Editing a minibinder against a sigma-70 domain protein

The target is an RNA polymerase sigma-70 domain-containing protein from Peptostreptococcaceae.

Target sequence: MVDITFVNKAGEMTLNSSKIEDILKMMADFEYVKDITDSIKQNNIMVFDCKLDKSAFKYEEPDGEFYDDIEVDEDYFQVMFEDIKEYIKDVCDHIEDDFREEYKYDSIRVHSEIYNLDETFTEVSFVMSISFKDIKRLELMDLTKLVAKRQLEGSSKYFN

Starting binder sequence: MDKREIFRIQFRMKQVARFIERLKELMESYEKEGRKLSPKRYEFYLYLLEKKAEEYEELARMLQ

Here is the predicted structure of the unmutated complex.
Amino acid sequence: MVDITFVNKAGEMTLNSSKIEDILKMMADFEYVKDITDSIKQNNIMVFDCKLDKSAFKYEEPDGEFYDDIEVDEDYFQVMFEDIKEYIKDVCDHIEDDFREEYKYDSIRVHSEIYNLDETFTEVSFVMSISFKDIKRLELMDLTKLVAKRQLEGSSKYFN
Amino acid sequence: MDKREIFRIQFRMKQVARFIERLKELMESYEKEGRKLSPKRYEFYLYLLEKKAEEYEELARMLQ
């Protein structure tokens, strides 16, 4: 866990990444949120490894009748995939707006990158980065992608 | 209800509505592109639309 300090409109504020982890657990349907801020060397950025709870995307999976030997329903999977991506983006936008109001700091930015989404849509894992400094969104995105790639490589099973 | 619970319900309603819209667009694309949608998949998509409409109504009742 890490403490960060920044100056907002009301003065100096210090936030602890473990406390933010607890708050995030209450803001959306997550199976877990794990503070991995220590995995980066950027000041005033918190990073979380997140997994969606299945209730956040209660999709009926097509059963074997829809996947008879001919084809997988790629069109339906694309719909589900886009919906999950937009859900996560909207969660990040909501957290960003809420934290800007709560901590009175308009430079707060939130970005996520999905790194695990299997073809059965039974697990959705992503990295969420929260910046408490004036950083360009592209920079936050690049950092988030780097961490997501590390999480994927660290969670990889044998190649098959 | 507190502020965060209200936002969570409204947020979920928005997501459900978007999913319904996307699924309808997918179904319409079959006719537009001249592709045939199998009866089993058509019935499954109709079932999903019904389930999502029920979820939307339930969420709306929670805000009243």
């Amino acid at each position: 866990m890490v403490d960060i300090t920044f100056v907002n409109k009301a003065g100096e504020m210090t936030l602890n990444s473990s406390k933010i982890e607890d708050i995030l657990k209450m803001m959306a349907d997550f199976e877990y949120v794990k503070d991995i801020t220590d995995s980066i060397k950027q000041n005033n950025i918190m990073v979380f490894d997140c997994k969606l709870d299945k209730s956040a995307f209660k999709y009926e999976e097509p059963d074997g009748e829809f996947y008879d030997d001919i084809e997988v329903d790629e069109d339906y999977f694309q719909v589900m995939f886009e919906d999950i991506k937009e859900y996560i983006k909207d969660v990040c936008d909501h957290i960003e707006d809420d934290f800007r109001e709560e901590y009175k700091y308009d430079s707060i930015r939130v970005h996520s990158e999905i790194y695990n989404l299997d073809e059965t849509f039974t697990e959705v894992s992503f990295v969420m980065s929260i910046s408490f400094k004036d950083i360009k969104r592209l920079e936050l995105m690049d950092l988030t992608k780097l961490v997501a790639k590390r999480q994927l490589e660290g969670s990889s099973k044998y190649f098959n | 209800m507190d502020k965060r619970e209200i936002f969570r319900i409204q947020f979920r309603m928005k997501q459900v509505a978007r999913f319904i819209e996307r699924l309808k667009e997918l179904m319409e694309s079959y006719e537009k592109e001249g592709r045939k949608l199998s009866p089993k998949r058509y019935e499954f998509y109709l079932y999903l639309l019904e389930k999502k409409a029920e979820e939307y109504e339930e969420l709306a009742r929670m805000l009243q």

Every structure and outcome here is a computed prediction, not a measurement.

1. The binder's Phe7 rests on target His94, and its Leu26 on target Asp75 and Val79. Does Phe7→Tyr with Leu26→Pro affect binding? It seems to: predicted binding weakens, and the start remains the running best. The variant cannot be placed reliably on the target. Proline probably disrupts the binder's first helix, though the edits are not tested separately.

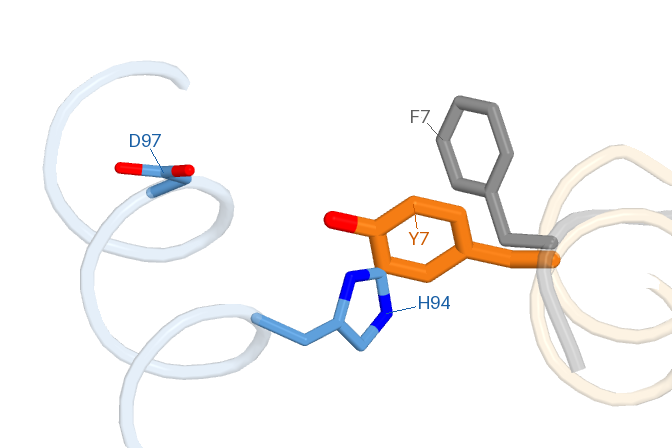
Phe7→Tyr overlaid on the earlier pose near His94 and Asp97, with the old side chain gray, the new one orange and target residues blue. The close-ups each come from a single predicted structure, whose polar contacts are dashed; the discussion ignores those that don't recur across predictions.

2. Arg4→Tyr replaces a salt bridge to target Asp98, and Phe7→Lys replaces the ring on target His94. Does binding get worse or better? Far better, the prediction says, and this becomes the running best. Tyr4 lies against target Met26 and Met27, while Lys7 keeps the His94 contact. Methionines suit an aromatic ring, and lysine may suit the acidic surroundings, so either edit could contribute.

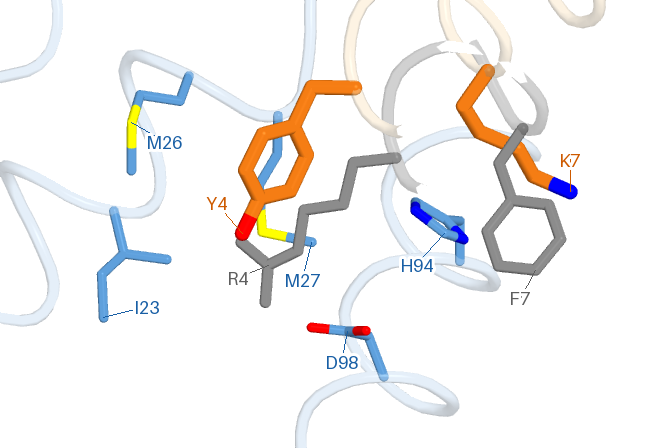
Arg4→Tyr and Phe7→Lys with target Ile23, Met26, Met27, His94 and Asp98.

3. Leu26→Arg puts a charge where the binder touches target Asp75 and Val79. Is it expected to keep, gain or lose binding? To lose a great deal. Arg26 meets target Gln78 and Val79 and pairs with Glu82, but the binder shifts, and its Tyr4 and Lys7 each lose a contact. The new salt bridge apparently cannot repay that disturbance.

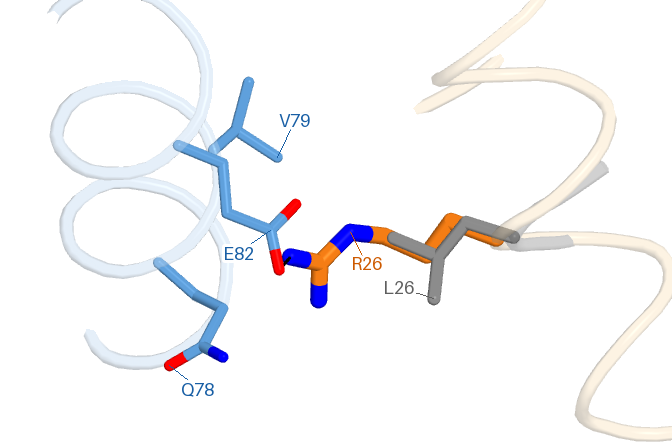
Leu26→Arg near target Gln78, Val79 and Glu82, with the old binder overlaid on the new pose.

4. The binder's Lys7 leans on target His94, while its Lys52 grazes target Lys58 and Tyr59. Do Lys7→Leu and Lys52→Met give better affinity than the running best? No, predicted affinity is poorer. Leu7 touches target Asp90, Val91 and His94, and Met52 meets target Tyr59, but in a different pose. The greasier side chains may favor an arrangement that fits less well overall.

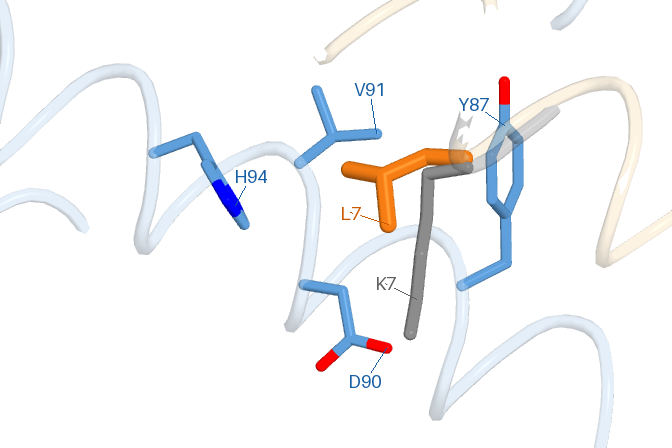
Lys7→Leu near target Tyr87, Asp90, Val91 and His94, with the old binder overlaid on the new pose.

5. Suppose Leu48→Val shortens the side chain lying against target Glu60 and Tyr76. Would the binder be poorer? No, it is predicted to bind better, and the edit is carried forward. Val48 keeps the Tyr76 contact here, while the binder's Lys40 gains one with target Phe66. A smaller residue may let the second helix settle more comfortably.

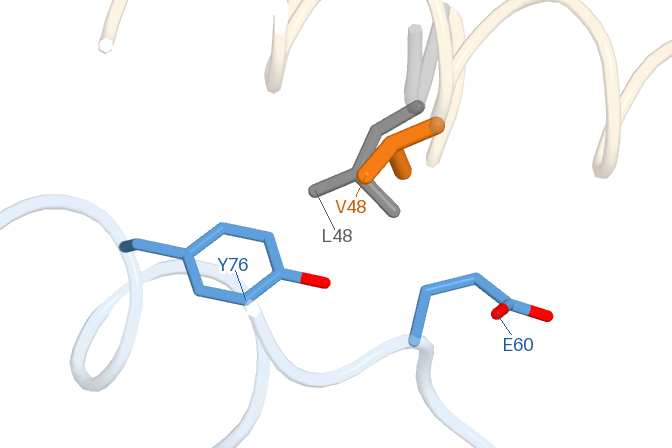
Leu48→Val with target Glu60 and Tyr76.

6. The binder's Phe19 nestles among target Tyr59, Val79, Met80 and Asp83, and its Lys7 touches target His94. Does Lys7→Ala with Phe19→Val affect binding? It seems to: modelled binding weakens sharply. Ala7 hardly reaches His94, and Val19 retains only Asp83. Removing a well-surrounded ring is a plausible cause, though both edits give up packing.

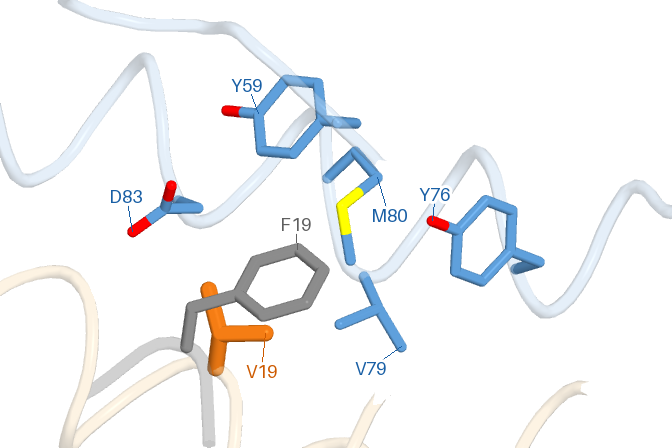
Phe19→Val with target Tyr59, Tyr76, Val79, Met80 and Asp83.

7. The binder's Gln15 hydrogen-bonds to target Asp83 and the Ala56 backbone, and its Arg41 forms salt bridges with target Glu71 and Asp73. Is binding worse or better with Gln15→Ala and Arg41→Gln? Worse, by prediction. Both replacements only brush the target, so the missing hydrogen bonds and charge pairs probably account for the decline.

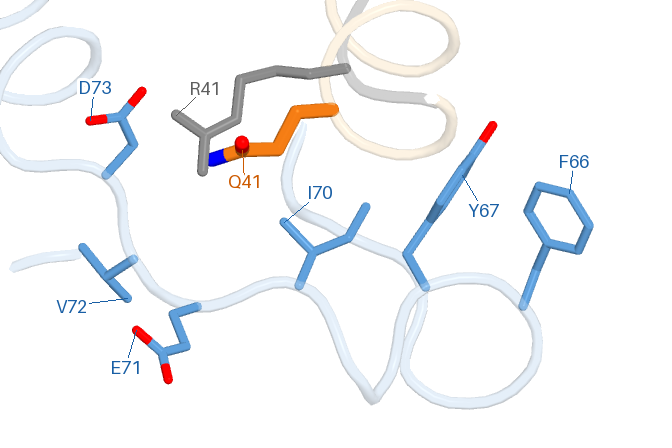
Arg41→Gln with target Phe66, Tyr67 and Ile70 through Asp73.

8. Phe11→Ile replaces a ring on target Asp90 and His94, while Glu55→Asp changes a residue with no stable target contact. Should this variant keep, gain or lose binding? It is expected to gain, and becomes the running best. Ile11 touches target Tyr87 and His94, Asp55 still has no steady partner, and the binder's Arg8 gains a salt bridge to target Asp29. Compact isoleucine may fit better here, although its effect is not isolated.

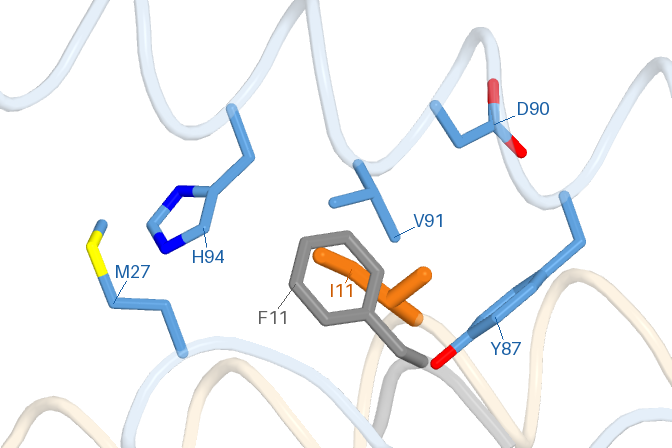
Phe11→Ile with target Met27, Tyr87, Asp90, Val91 and His94.

9. The binder's Arg18 bridges to target Glu86 and Asp90, a helical turn from Gln15 and its hydrogen bonds. Do Gln15→Ile and Arg18→Lys improve affinity? No, computed affinity falls. Ile15 sits against target Glu86 and Tyr87 without hydrogen bonding, and Lys18 pairs only with Glu86. Nonpolar contact seems a poor trade for these polar links.

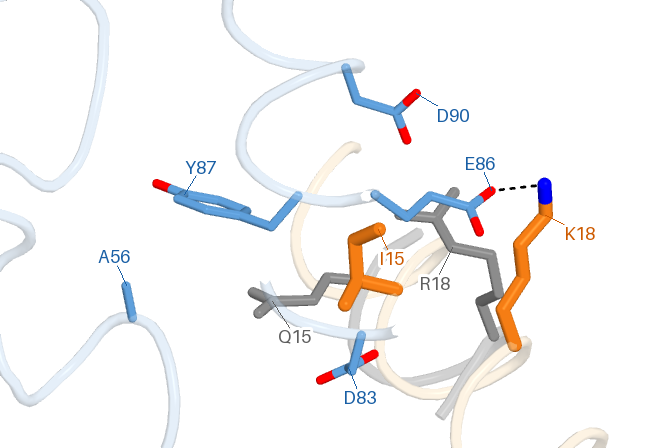
Gln15→Ile and Arg18→Lys with target Ala56, Asp83, Glu86, Tyr87 and Asp90.

10. Suppose Tyr45→Asn removes the side chain that hydrogen-bonds to target Asp73 and rests on Tyr76. Would binding suffer? No, it is predicted to be about as good, and the running best stands. Asn45 only skims Tyr76, but the binder's Tyr30 picks up a hydrogen bond to Asp73, which may compensate.

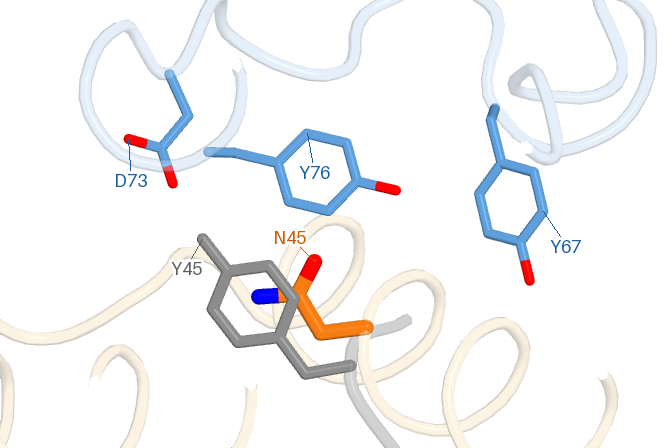
Tyr45→Asn with target Tyr67, Asp73 and Tyr76.

11. The binder's Tyr47 lies against target Glu60. Does Tyr47→Asn affect binding? It doesn't appear to in the prediction, and the edit is not kept. Asn47 scarcely reaches Glu60, while the binder's Arg41 gains a salt bridge to target Asp68. The ring's contact may be minor or easily offset.

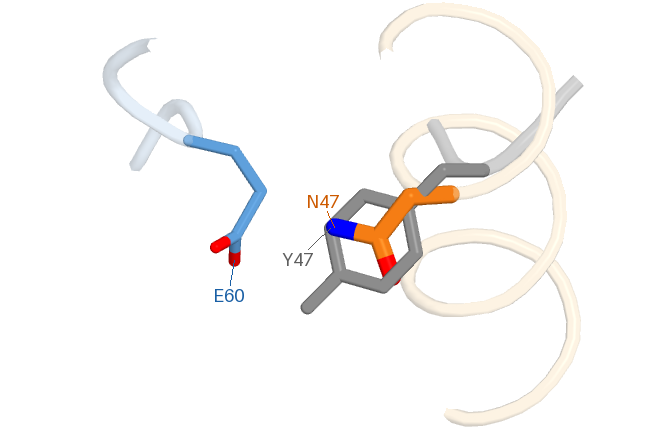
Tyr47→Asn with target Glu60.

12. Lys40→Ser shortens a residue touching target Phe66. Does binding get worse or better? Most likely neither, by prediction, so the running best is unchanged. Ser40 still touches Phe66 and adds a hydrogen bond to its backbone, suggesting that a long, charged side chain is unnecessary here.

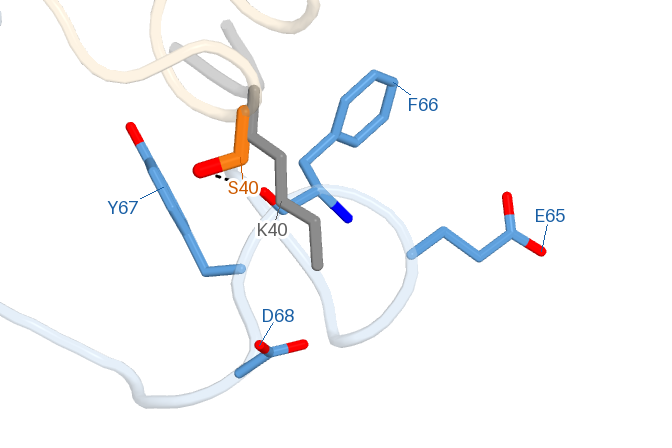
Lys40→Ser with target Glu65, Phe66, Tyr67 and Asp68.

13. The binder's Phe44 contacts target Glu60, Glu61, Pro62 and Tyr76, while its Gln15 bonds to target Ala56 and Asp83. Will Gln15→Val with Phe44→Tyr keep, gain or lose binding? A loss is expected. Val15 touches only target Tyr87, and Tyr44 exchanges the glutamates for target Tyr67 and Ile70. The lost hydrogen bonds are again suspects, but the altered ring may matter too.

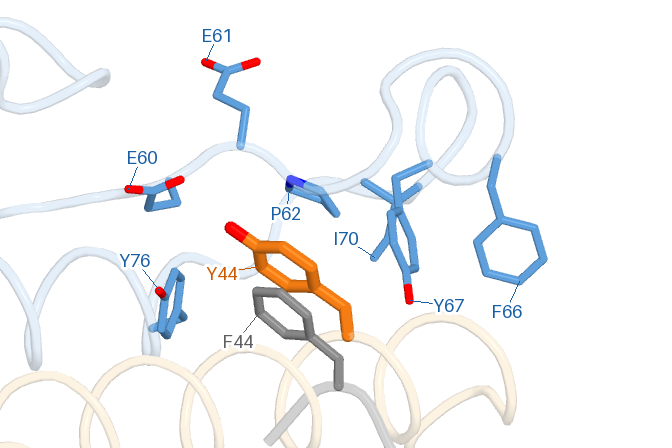
Phe44→Tyr with target Glu60, Glu61, Pro62, Tyr67, Ile70 and Tyr76.

14. The binder's Tyr30 hydrogen-bonds to target Asp75, and its Glu43 grazes target Phe66. Do Tyr30→Ile and Glu43→Asp beat the running best on affinity? No, predicted affinity is about equal, and neither is kept. Ile30 just brushes Asp75 and Asp43 has no lasting contact, so that hydrogen bond looks dispensable.

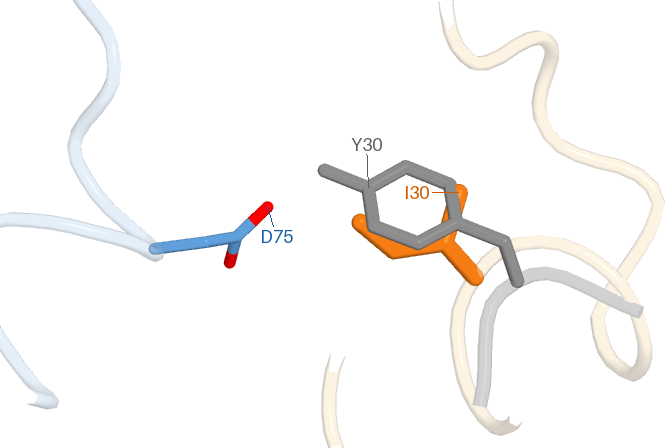
Tyr30→Ile with target Asp75.

15. The binder's Arg8 touches target Ala28 and pairs with Asp29, while its Glu43 skims target Phe66. Suppose Arg8→Lys and Glu43→Ala are present: is the binder poorer? No, modelled binding is much as before, and the running best stays. Lys8 rests on target Met27 and Ala28 without the salt bridge, and Ala43 makes no steady contact. The bridge seems not to be essential.

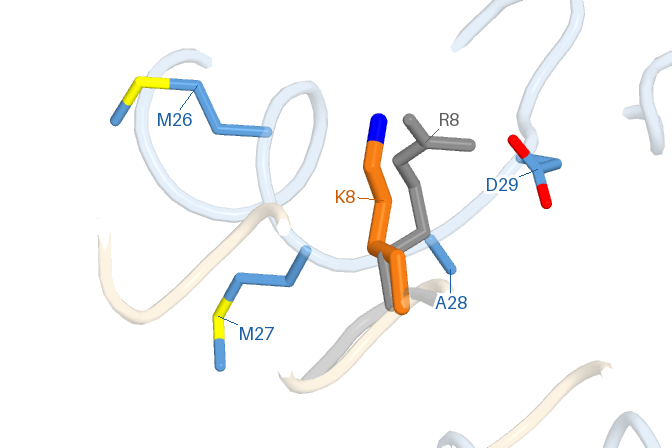
Arg8→Lys with target Met26, Met27, Ala28 and Asp29.

16. Arg8→Asp reverses the charge paired with target Asp29. Does that affect binding? It seems to: predicted binding weakens. Asp8 puts a negative charge beside Asp29. Since the previous round tolerates losing the salt bridge, repulsion is a likelier cause, perhaps along with lost packing.

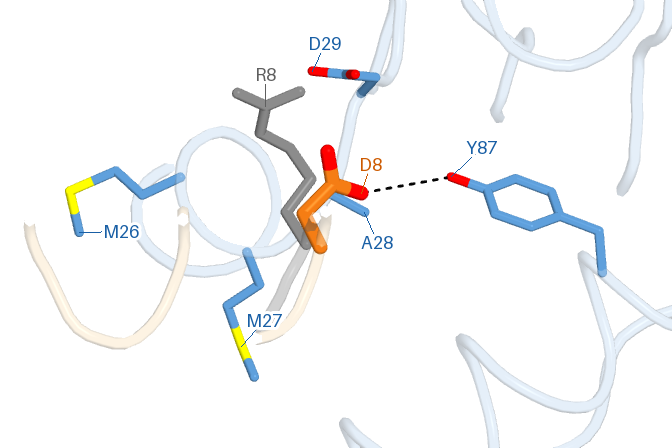
Arg8→Asp with target Met26 through Asp29 and Tyr87.

17. Gln15→Trp replaces the hydrogen-bond partner of target Ala56 and Asp83, and Tyr45→Met replaces the residue contacting target Asp73 and Tyr76. Is binding worse or better? Far worse, according to the prediction. Trp15 bonds to Asp83 and presses on target Ala56 and Tyr87, but loses the backbone hydrogen bond. Met45 keeps only Tyr76. Because round 10 tolerates losing Tyr45, suspicion falls mainly on the bulky tryptophan, though the contacts don't fully explain so large a drop.

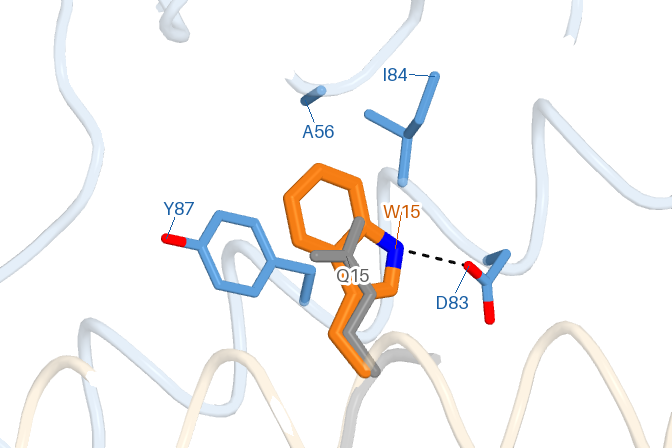
Gln15→Trp with target Ala56, Asp83, Ile84 and Tyr87.

The best design overall is the round 8 variant, which carries Arg4→Tyr, Phe7→Lys, Phe11→Ile, Leu48→Val and Glu55→Asp. It is predicted to bind far better than the start, with a confidently modelled interface.

Final binder sequence: MDKYEIKRIQIRMKQVARFIERLKELMESYEKEGRKLSPKRYEFYLYVLEKKAEDYEELARMLQ

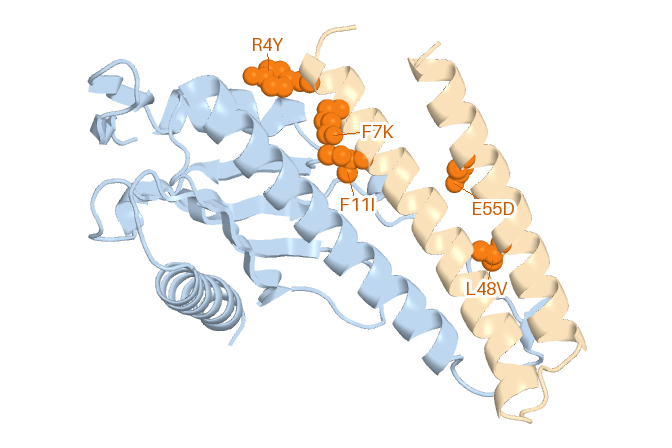
The final complex, with the target pale blue, the binder pale orange and side chains that differ from the start as orange spheres.

Against this acidic target, the predictions favor positive charges arranged around well-fitted nonpolar contacts, mostly on the binder's first helix. Tyrosine at binder position 4 covers target Met26 and Met27, while lysine at 7 and isoleucine at 11 meet target His94. Phenylalanine at 19 sits against target Tyr59 and Val79, and arginine at 18 reaches both target Glu86 and Asp90. Position 8 accepts arginine or lysine. Glutamine at 15 looks worth keeping: every replacement loses the bond to the target's Ala56 backbone and fares worse, though always alongside another edit.

On the binder's second helix, the predictions favor valine over leucine at 48 and, less certainly, keeping Arg41 and Phe44. Binder positions 30, 40, 43, 45 and 47 can tolerate smaller side chains. The edits to avoid are an acid at 8, arginine at 26 and probably proline within a helix. Extra contacts also deserve caution when they move the binder, since both variants that settle into an altered pose have weaker predicted binding.